# A nanobody against ADP-ribose pyrophosphatase

Our target is ADP-ribose pyrophosphatase from Aerococcaceae.

Target sequence: MKTNPAYIKFLQDPRLRSQRTIYDGKIFQVHANQIEIEPGVEVQRDLIHHLPAVAILATTAENQVILVKQYRPATAGKLLEIPAGLLDIVNGQLEEPLQAAKRELEEETNYRSEDWQTLGSFWVSPGFTDEVIHLFWAKQAYLVDSELEQDDYENVTTSLSTQEAVSSWLRQQEAVDLKTRYALEIWLKQGEDHETL

Starting nanobody, numbered sequentially: EVQLVESGGGLVQPGGSLRLSCTTSTSIPKIVLMGWYRQAPGKQRELVASISDDGAIDYADSMKGRFTISRDNARNTVFLEMNNLTTEDTAVYYCNAAFTTSKSEIEVYWGQGTQVTVSS

This is the structural model for those sequences.
Amino acid sequence: MKTNPAYIKFLQDPRLRSQRTIYDGKIFQVHANQIEIEPGVEVQRDLIHHLPAVAILATTAENQVILVKQYRPATAGKLLEIPAGLLDIVNGQLEEPLQAAKRELEEETNYRSEDWQTLGSFWVSPGFTDEVIHLFWAKQAYLVDSELEQDDYENVTTSLSTQEAVSSWLRQQEAVDLKTRYALEIWLKQGEDHETL
Amino acid sequence: EVQLVESGGGLVQPGGSLRLSCTTSTSIPKIVLMGWYRQAPGKQRELVASISDDGAIDYADSMKGRFTISRDNARNTVFLEMNNLTTEDTAVYYCNAAFTTSKSEIEVYWGQGTQVTVSS
């Protein structure tokens, strides 16, 4: 895995006394950590290091959301999601989240936007991983003829959906990707506020 | 035995500056991360900033823009430049170092701390 000790959040815990790398994979590492929970008392916690990611609620001038459908091996299927991707390490430094969000939106969908808003940063599963997702809203997104990696979408399809279609779809699902549901509920809430005002 | 020695603490007026330094007694096997932490009375120790052996840096959000971490690998020394200090920066400042063993293991060692007091 391409990473740096400075980006491993639990290596910076003042309670940490030692750690051992159990597994070094392509996109995450597993660490056995010796943590002092009380003076003289150490426990082991197995934790996953994963680089931060971005996710984009991208909406067009026609008030449609840009969604992607992609194979997620962990679910044994394909999921419908908002565009997302990892921060890169460039010249030994972690990419800025907004810059990564712009790059990922264009790479995955061929869309750009000039109007961006942060929707916050979220721990994905803090019980065992240091992964953080930075969520953005890209407003007034427009299609471009992008030179950025159109071939990288071989298992990814892009679609546009209305608020009505998304609302109906969410009601029918047993399980939805968490960042996607959160972003879509924000978008749907804005639509409701506009109608009642 | 690995030892870390902090220096540069002291009494300073609000708006003032200090430079902390911390030197480790050894670089063997390999130091991969050094950091500055602080602990105010009655509070838990918290990260200020950390720096890897190749210069990657992580700042706590509240420290960005006022504090600068740097490292001299040849001297096994980490520095913290603290500017525009306020009374809220009063704490004991600790350095630490994480270094590897031959088995891809990391062990973490701490200094004894240096007092920084910001008062008018």

Every structure and binding effect here is computed, not measured.

## CDR1 and CDR2

We begin with three binder replacements at once: Leu33 to Pro, Ser50 to His and Ala56 to Lys. On the target, Leu33 rests against Pro5, Ala6 and Leu11, Ser50 hydrogen-bonds to Gln12, and Ala56 touches Asn4 and Tyr7. Bearing these replacements, the binder is predicted to bind far less strongly. No reliable bound arrangement emerges, and we cannot single out a culprit.

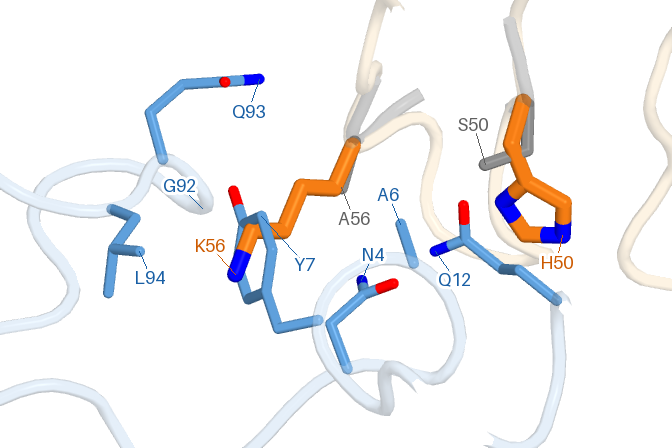
Ala56 to Lys and Ser50 to His, overlaid on the earlier pose near target Asn4, Tyr7 and Gln12, with old side chains gray, new ones orange and target residues blue. Here and below, any dashes link polar atoms that lie close in one sampled model; the description keeps to bonds found in a majority of the models.

Now take Ile57 to Val, where the isoleucine only grazes the target's Ala6, Tyr7 and Gln93. It seems from the prediction that this mutant binds about as strongly as the starting design, which we keep. Valine makes no lasting contact, and neighboring Ala56 lets go of target Asn4. Position 57 probably contributes little directly.

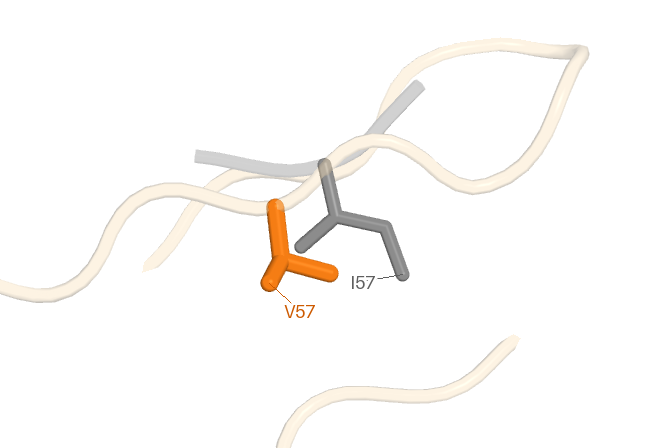
Ile57 to Val, with no target residue close enough to draw.

## CDR3 and the target's strand

Here we pair Glu107 to Asp with Val108 to Leu. Glu107 brushes the target's Arg17 and Ser18, while Val108 packs against Leu16 and Arg17 and shares a backbone hydrogen bond with Arg17. The mutant is computed to be a worse binder than the best design so far. Asp107 stays peripheral, and Leu108 keeps the bond but shifts its packing from Arg17 to Ser18. Leucine may suit a strand less well than valine, which branches at the beta carbon, though neither replacement is tested alone.

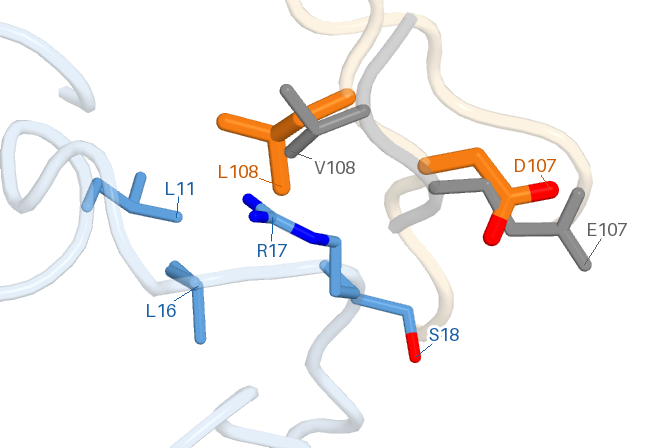
Val108 to Leu and Glu107 to Asp beside target Leu16, Arg17 and Ser18.

Next, Ser104 to Asn comes with Val108 to Ile. Ser104 only skims the target's Arg20 and Thr21, and Val108 sits on Leu16 and Arg17. According to the prediction, this mutant binds better, so we carry both replacements forward. Asn104 forms a backbone hydrogen bond with Thr21, and Ile108 preserves valine's contacts. Longer strand pairing or a larger beta-branched side chain could each help, and we cannot divide the credit.

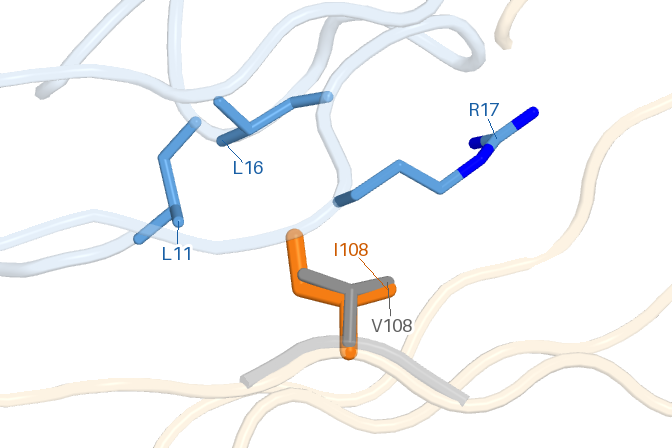
Val108 to Ile beside target Leu11, Leu16 and Arg17.

Consider Ile106 to Val. The isoleucine lies against target Gln19, and their backbones hydrogen-bond. The sequence containing valine is expected to bind with about the same tightness, so we keep isoleucine. The bond survives, although the packing on Gln19 goes, as does binder Val32's contact with target Pro5. Backbone pairing may matter more here than one extra methylene group.

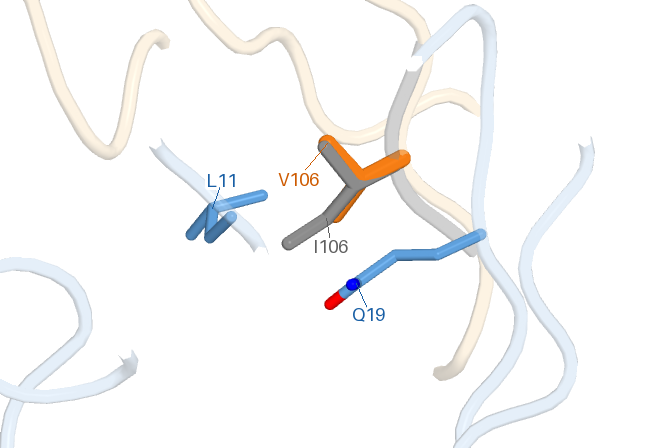
Ile106 to Val beside target Leu11 and Gln19.

## Around the target's helical patch and strand

Let us try Leu33 to Phe, at the binder's contact with Pro5, Ala6 and Leu11. Bearing phenylalanine, the binder is predicted to bind much less strongly. The ring reaches Pro5 and Leu11 but misses Ala6, and binder Gly55 loses its backbone hydrogen bond to target Gln93. The patch is nonpolar, but apparently shape matters too.

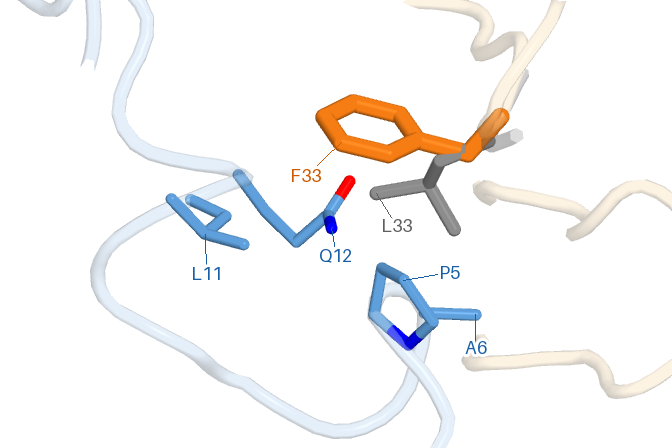
Leu33 to Phe beside target Pro5, Ala6 and Leu11.

In CDR3, Asn104 to Asp changes the residue whose backbone pairs with target Thr21. This mutant seems, computationally, to bind about as strongly as the best design so far, and asparagine stays. Aspartate makes the same bond. A backbone contact can plausibly tolerate this change of charge.

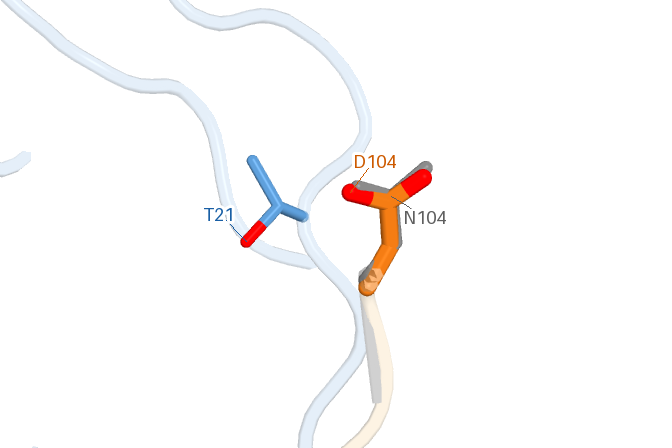
Asn104 to Asp beside target Thr21.

Leu33 to Ser puts a small polar group where leucine covers the target's Pro5, Ala6 and Leu11. The mutant is modelled as a far worse binder than the best design so far. Its placement on the target becomes uncertain, probably because serine cannot supply leucine's nonpolar packing.

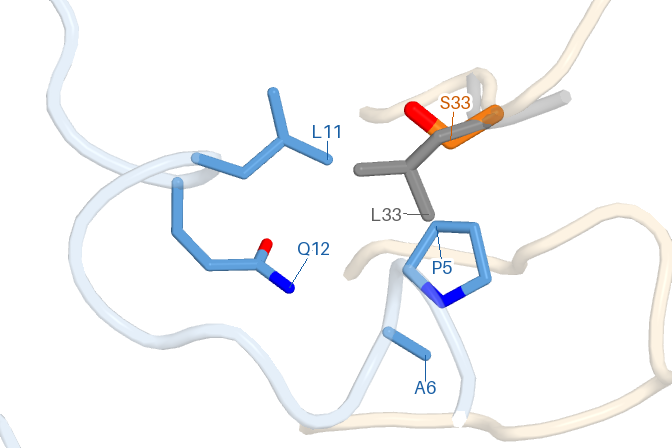
Leu33 to Ser, overlaid on the earlier pose near target Pro5, Ala6 and Leu11.

In CDR2, Ser52 to Asp replaces a hydrogen-bond partner of target Asn4. According to the prediction, this mutant binds far worse, with no dependable pose to inspect. The binder already carries Asp54 and Asp58 in this region, so another negative charge may be hard to accommodate in this setting.

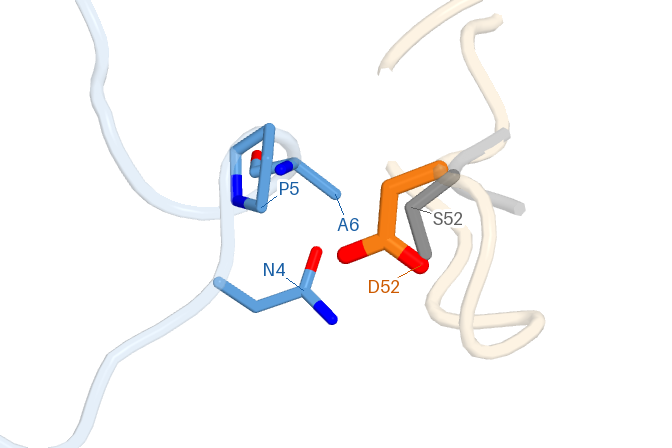
Ser52 to Asp, overlaid on the earlier pose near target Asn4, Pro5 and Ala6.

Now Ile106 to Arg, where the binder packs and pairs with target Gln19. The sequence containing arginine is expected to bind much more loosely, and no convincing complex forms. Since valine is tolerated, this site probably prefers a compact nonpolar side chain to a long charged one.

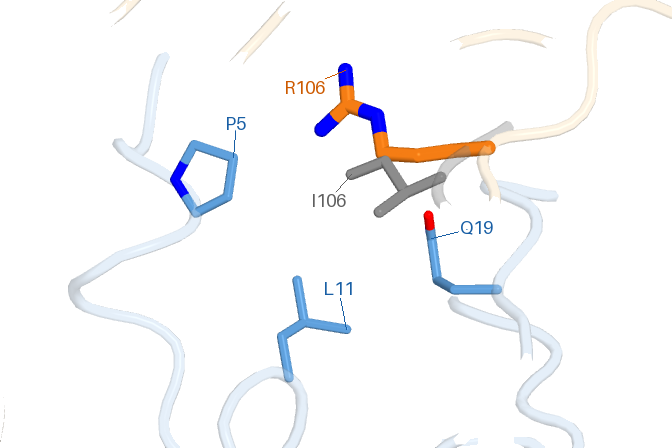
Ile106 to Arg near target Pro5, Leu11 and Gln19.

Leu33 to Val shortens the side chain facing the target's Pro5, Ala6 and Leu11. Bearing valine, the binder is predicted to bind far less strongly, and it finds no settled position. Valine may be too short to span the patch. Together with phenylalanine and serine, it suggests that leucine's particular shape is what fits.

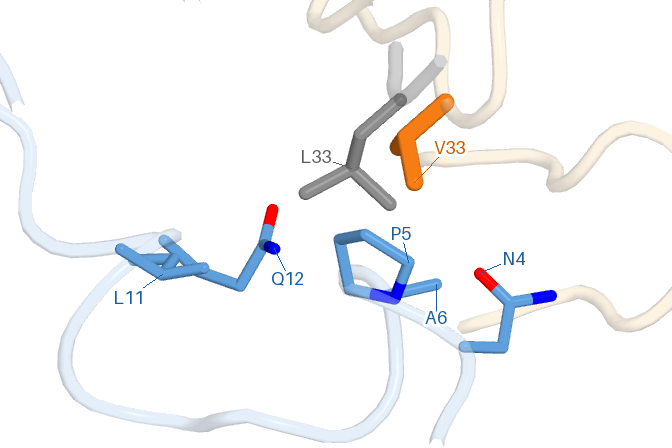
Leu33 to Val near target Pro5, Ala6 and Leu11.

We combine Ile106 to Arg with Ile108 to Val, changing the residues that pair with the target's Gln19 and Arg17, respectively. It seems from the modelling that this mutant binds much less strongly than the best design so far. The complex is again uncertain. Arginine alone does as much, so we learn little about valine.

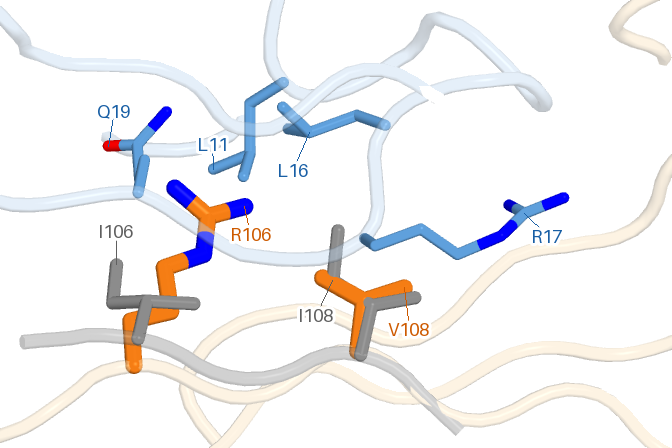
Ile106 to Arg and Ile108 to Val, overlaid on the earlier pose near target Leu16, Arg17 and Gln19.

Here Leu33 to Pro, Ser52 to Thr and Asn104 to Ser come together. The old residues meet the target's nonpolar patch, Asn4 and Thr21, respectively. The mutant is computed to be a far worse binder, without a trustworthy pose. Given the sensitivity of position 33, proline is a natural suspect, but this mutant does not isolate it.

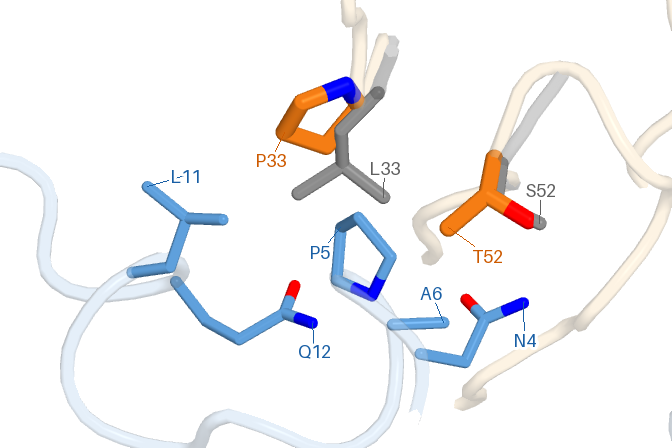
Leu33 to Pro and Ser52 to Thr, overlaid on the earlier pose near target Asn4, Pro5 and Leu11.

## CDR2 and its neighbors

Asp58 to Val replaces the binder's salt-bridge partner for target Lys9. According to the prediction, this mutant binds better, and it becomes the best design so far. Val58 nestles against the target's Ala6 and Tyr7, while binder Ser50 loses its hydrogen bond to Gln12. Salt bridges near water often yield little net benefit, so covering nonpolar surface is plausibly worth more than both lost interactions.

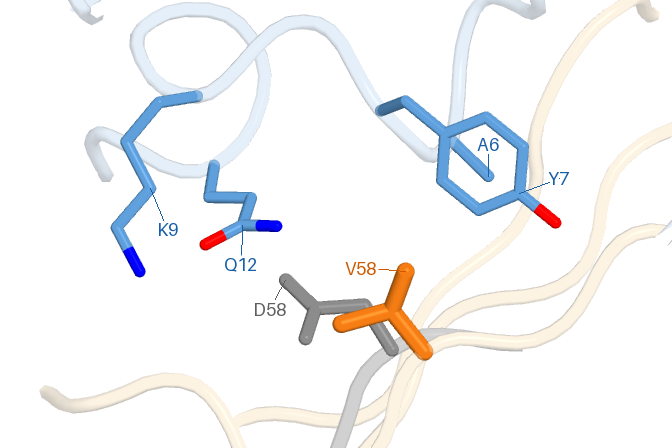
Asp58 to Val beside target Ala6, Tyr7 and Lys9.

Now take Ser52 to Asp, Asp54 to Leu and Glu107 to Gln together. Ser52 and Asp54 both hydrogen-bond to target Asn4, and Glu107 has only glancing contact with Arg17 and Ser18. The sequence containing these replacements is expected to bind more tightly, so we keep all three. Asp52 packs against Pro5 and Ala6 and hydrogen-bonds to the Ala6 backbone. Leu54 merely grazes Thr3 and Asn4, while Gln107 hydrogen-bonds to the Arg17 backbone. Binder Ser50 regains Gln12, and Val32 loses Pro5.

Remember that Asp52 alone is predicted to be very damaging in the earlier background. With Asp54 and Asp58 gone, it may escape repulsion from its neighbors. That is an inference, and the gain belongs to the three replacements as a group.

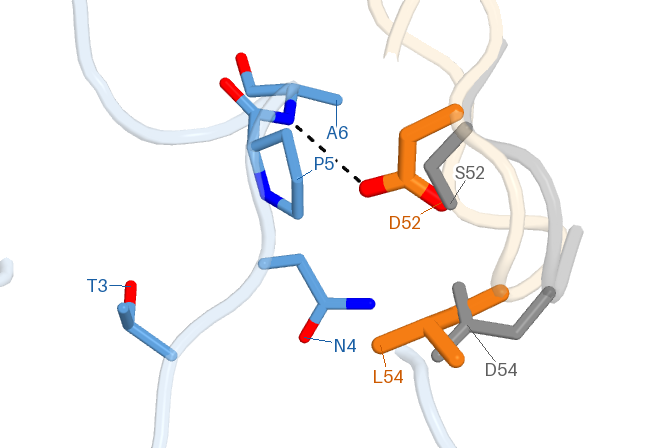
Ser52 to Asp and Asp54 to Leu beside target Thr3, Asn4, Pro5 and Ala6.

Ala56 to Trp enlarges a residue that sits against the target's Asn4 and Tyr7. Bearing tryptophan, the binder is predicted to bind far less strongly. The ring keeps those contacts, reaches Gly92 and Gln93, and hydrogen-bonds to the Gly92 backbone, but binder Val58 comes away from Tyr7. The added contacts do not explain the drop, though the bulk may disturb how CDR2 sits.

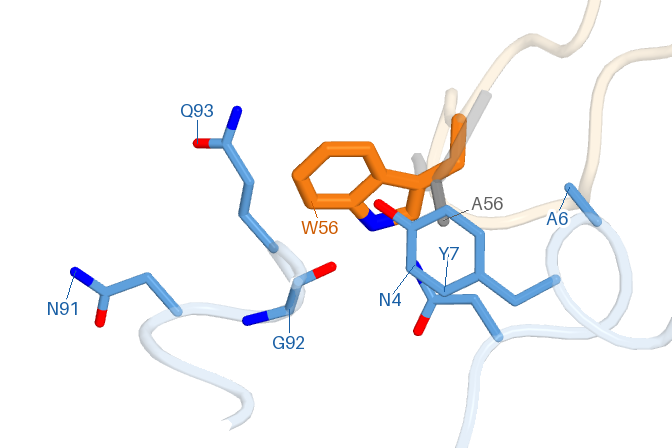
Ala56 to Trp beside target Asn4, Tyr7, Gly92 and Gln93.

We also combine Leu33 to Ile, Asp52 to Thr and Ile106 to Ser. Leu33 covers the nonpolar patch, Asp52 engages target Pro5 and Ala6, and Ile106 pairs with the Gln19 backbone. It seems from the prediction that this mutant binds far less strongly than the best design so far. No credible pose remains, and any of the three could be responsible.

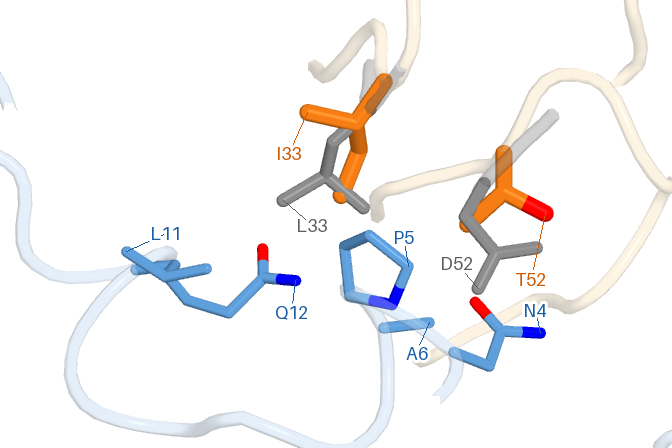
Leu33 to Ile and Asp52 to Thr, overlaid on the earlier pose near target Pro5, Ala6 and Leu11.

## The whole interface

The best design overall carries Asp52, Leu54, Val58, Asn104, Gln107 and Ile108. It is predicted to bind far better than the start, with a confidently modelled interface.

Its sequence: EVQLVESGGGLVQPGGSLRLSCTTSTSIPKIVLMGWYRQAPGKQRELVASIDDLGAIVYADSMKGRFTISRDNARNTVFLEMNNLTTEDTAVYYCNAAFTTSKNEIQIYWGQGTQVTVSS

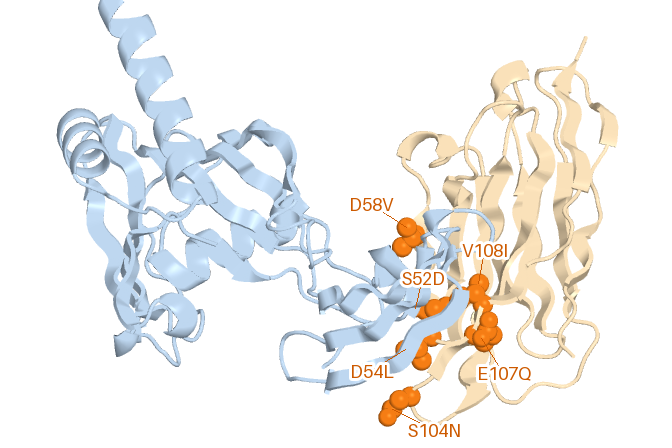
The whole final complex, with the target pale blue, the binder pale orange and side chains that differ from the start as orange spheres.

So what does this target want? On its helical patch, the predictions favor leucine at binder position 33 against Pro5, Ala6 and Leu11, a small alanine at 56, and nonpolar valine at 58 against Ala6 and Tyr7. They favor Asp52 at the Ala6 backbone only in a design where 54 and 58 are uncharged.

Along the target's strand, they favor backbone pairing from binder positions 104, 106 and 108 to Thr21, Gln19 and Arg17. That goes with Asn or Asp at 104, beta-branched nonpolar side chains at 106 and 108, and glutamine at 107. The binder's framework residues Tyr37, Gln44, Arg45, Leu47 and Trp110 meet the target's Gln12, Pro14 and Arg15, although no mutant tests them.

The predictions argue against replacing Leu33, adding tryptophan's bulk at 56, placing arginine at 106, or crowding CDR2 with aspartates.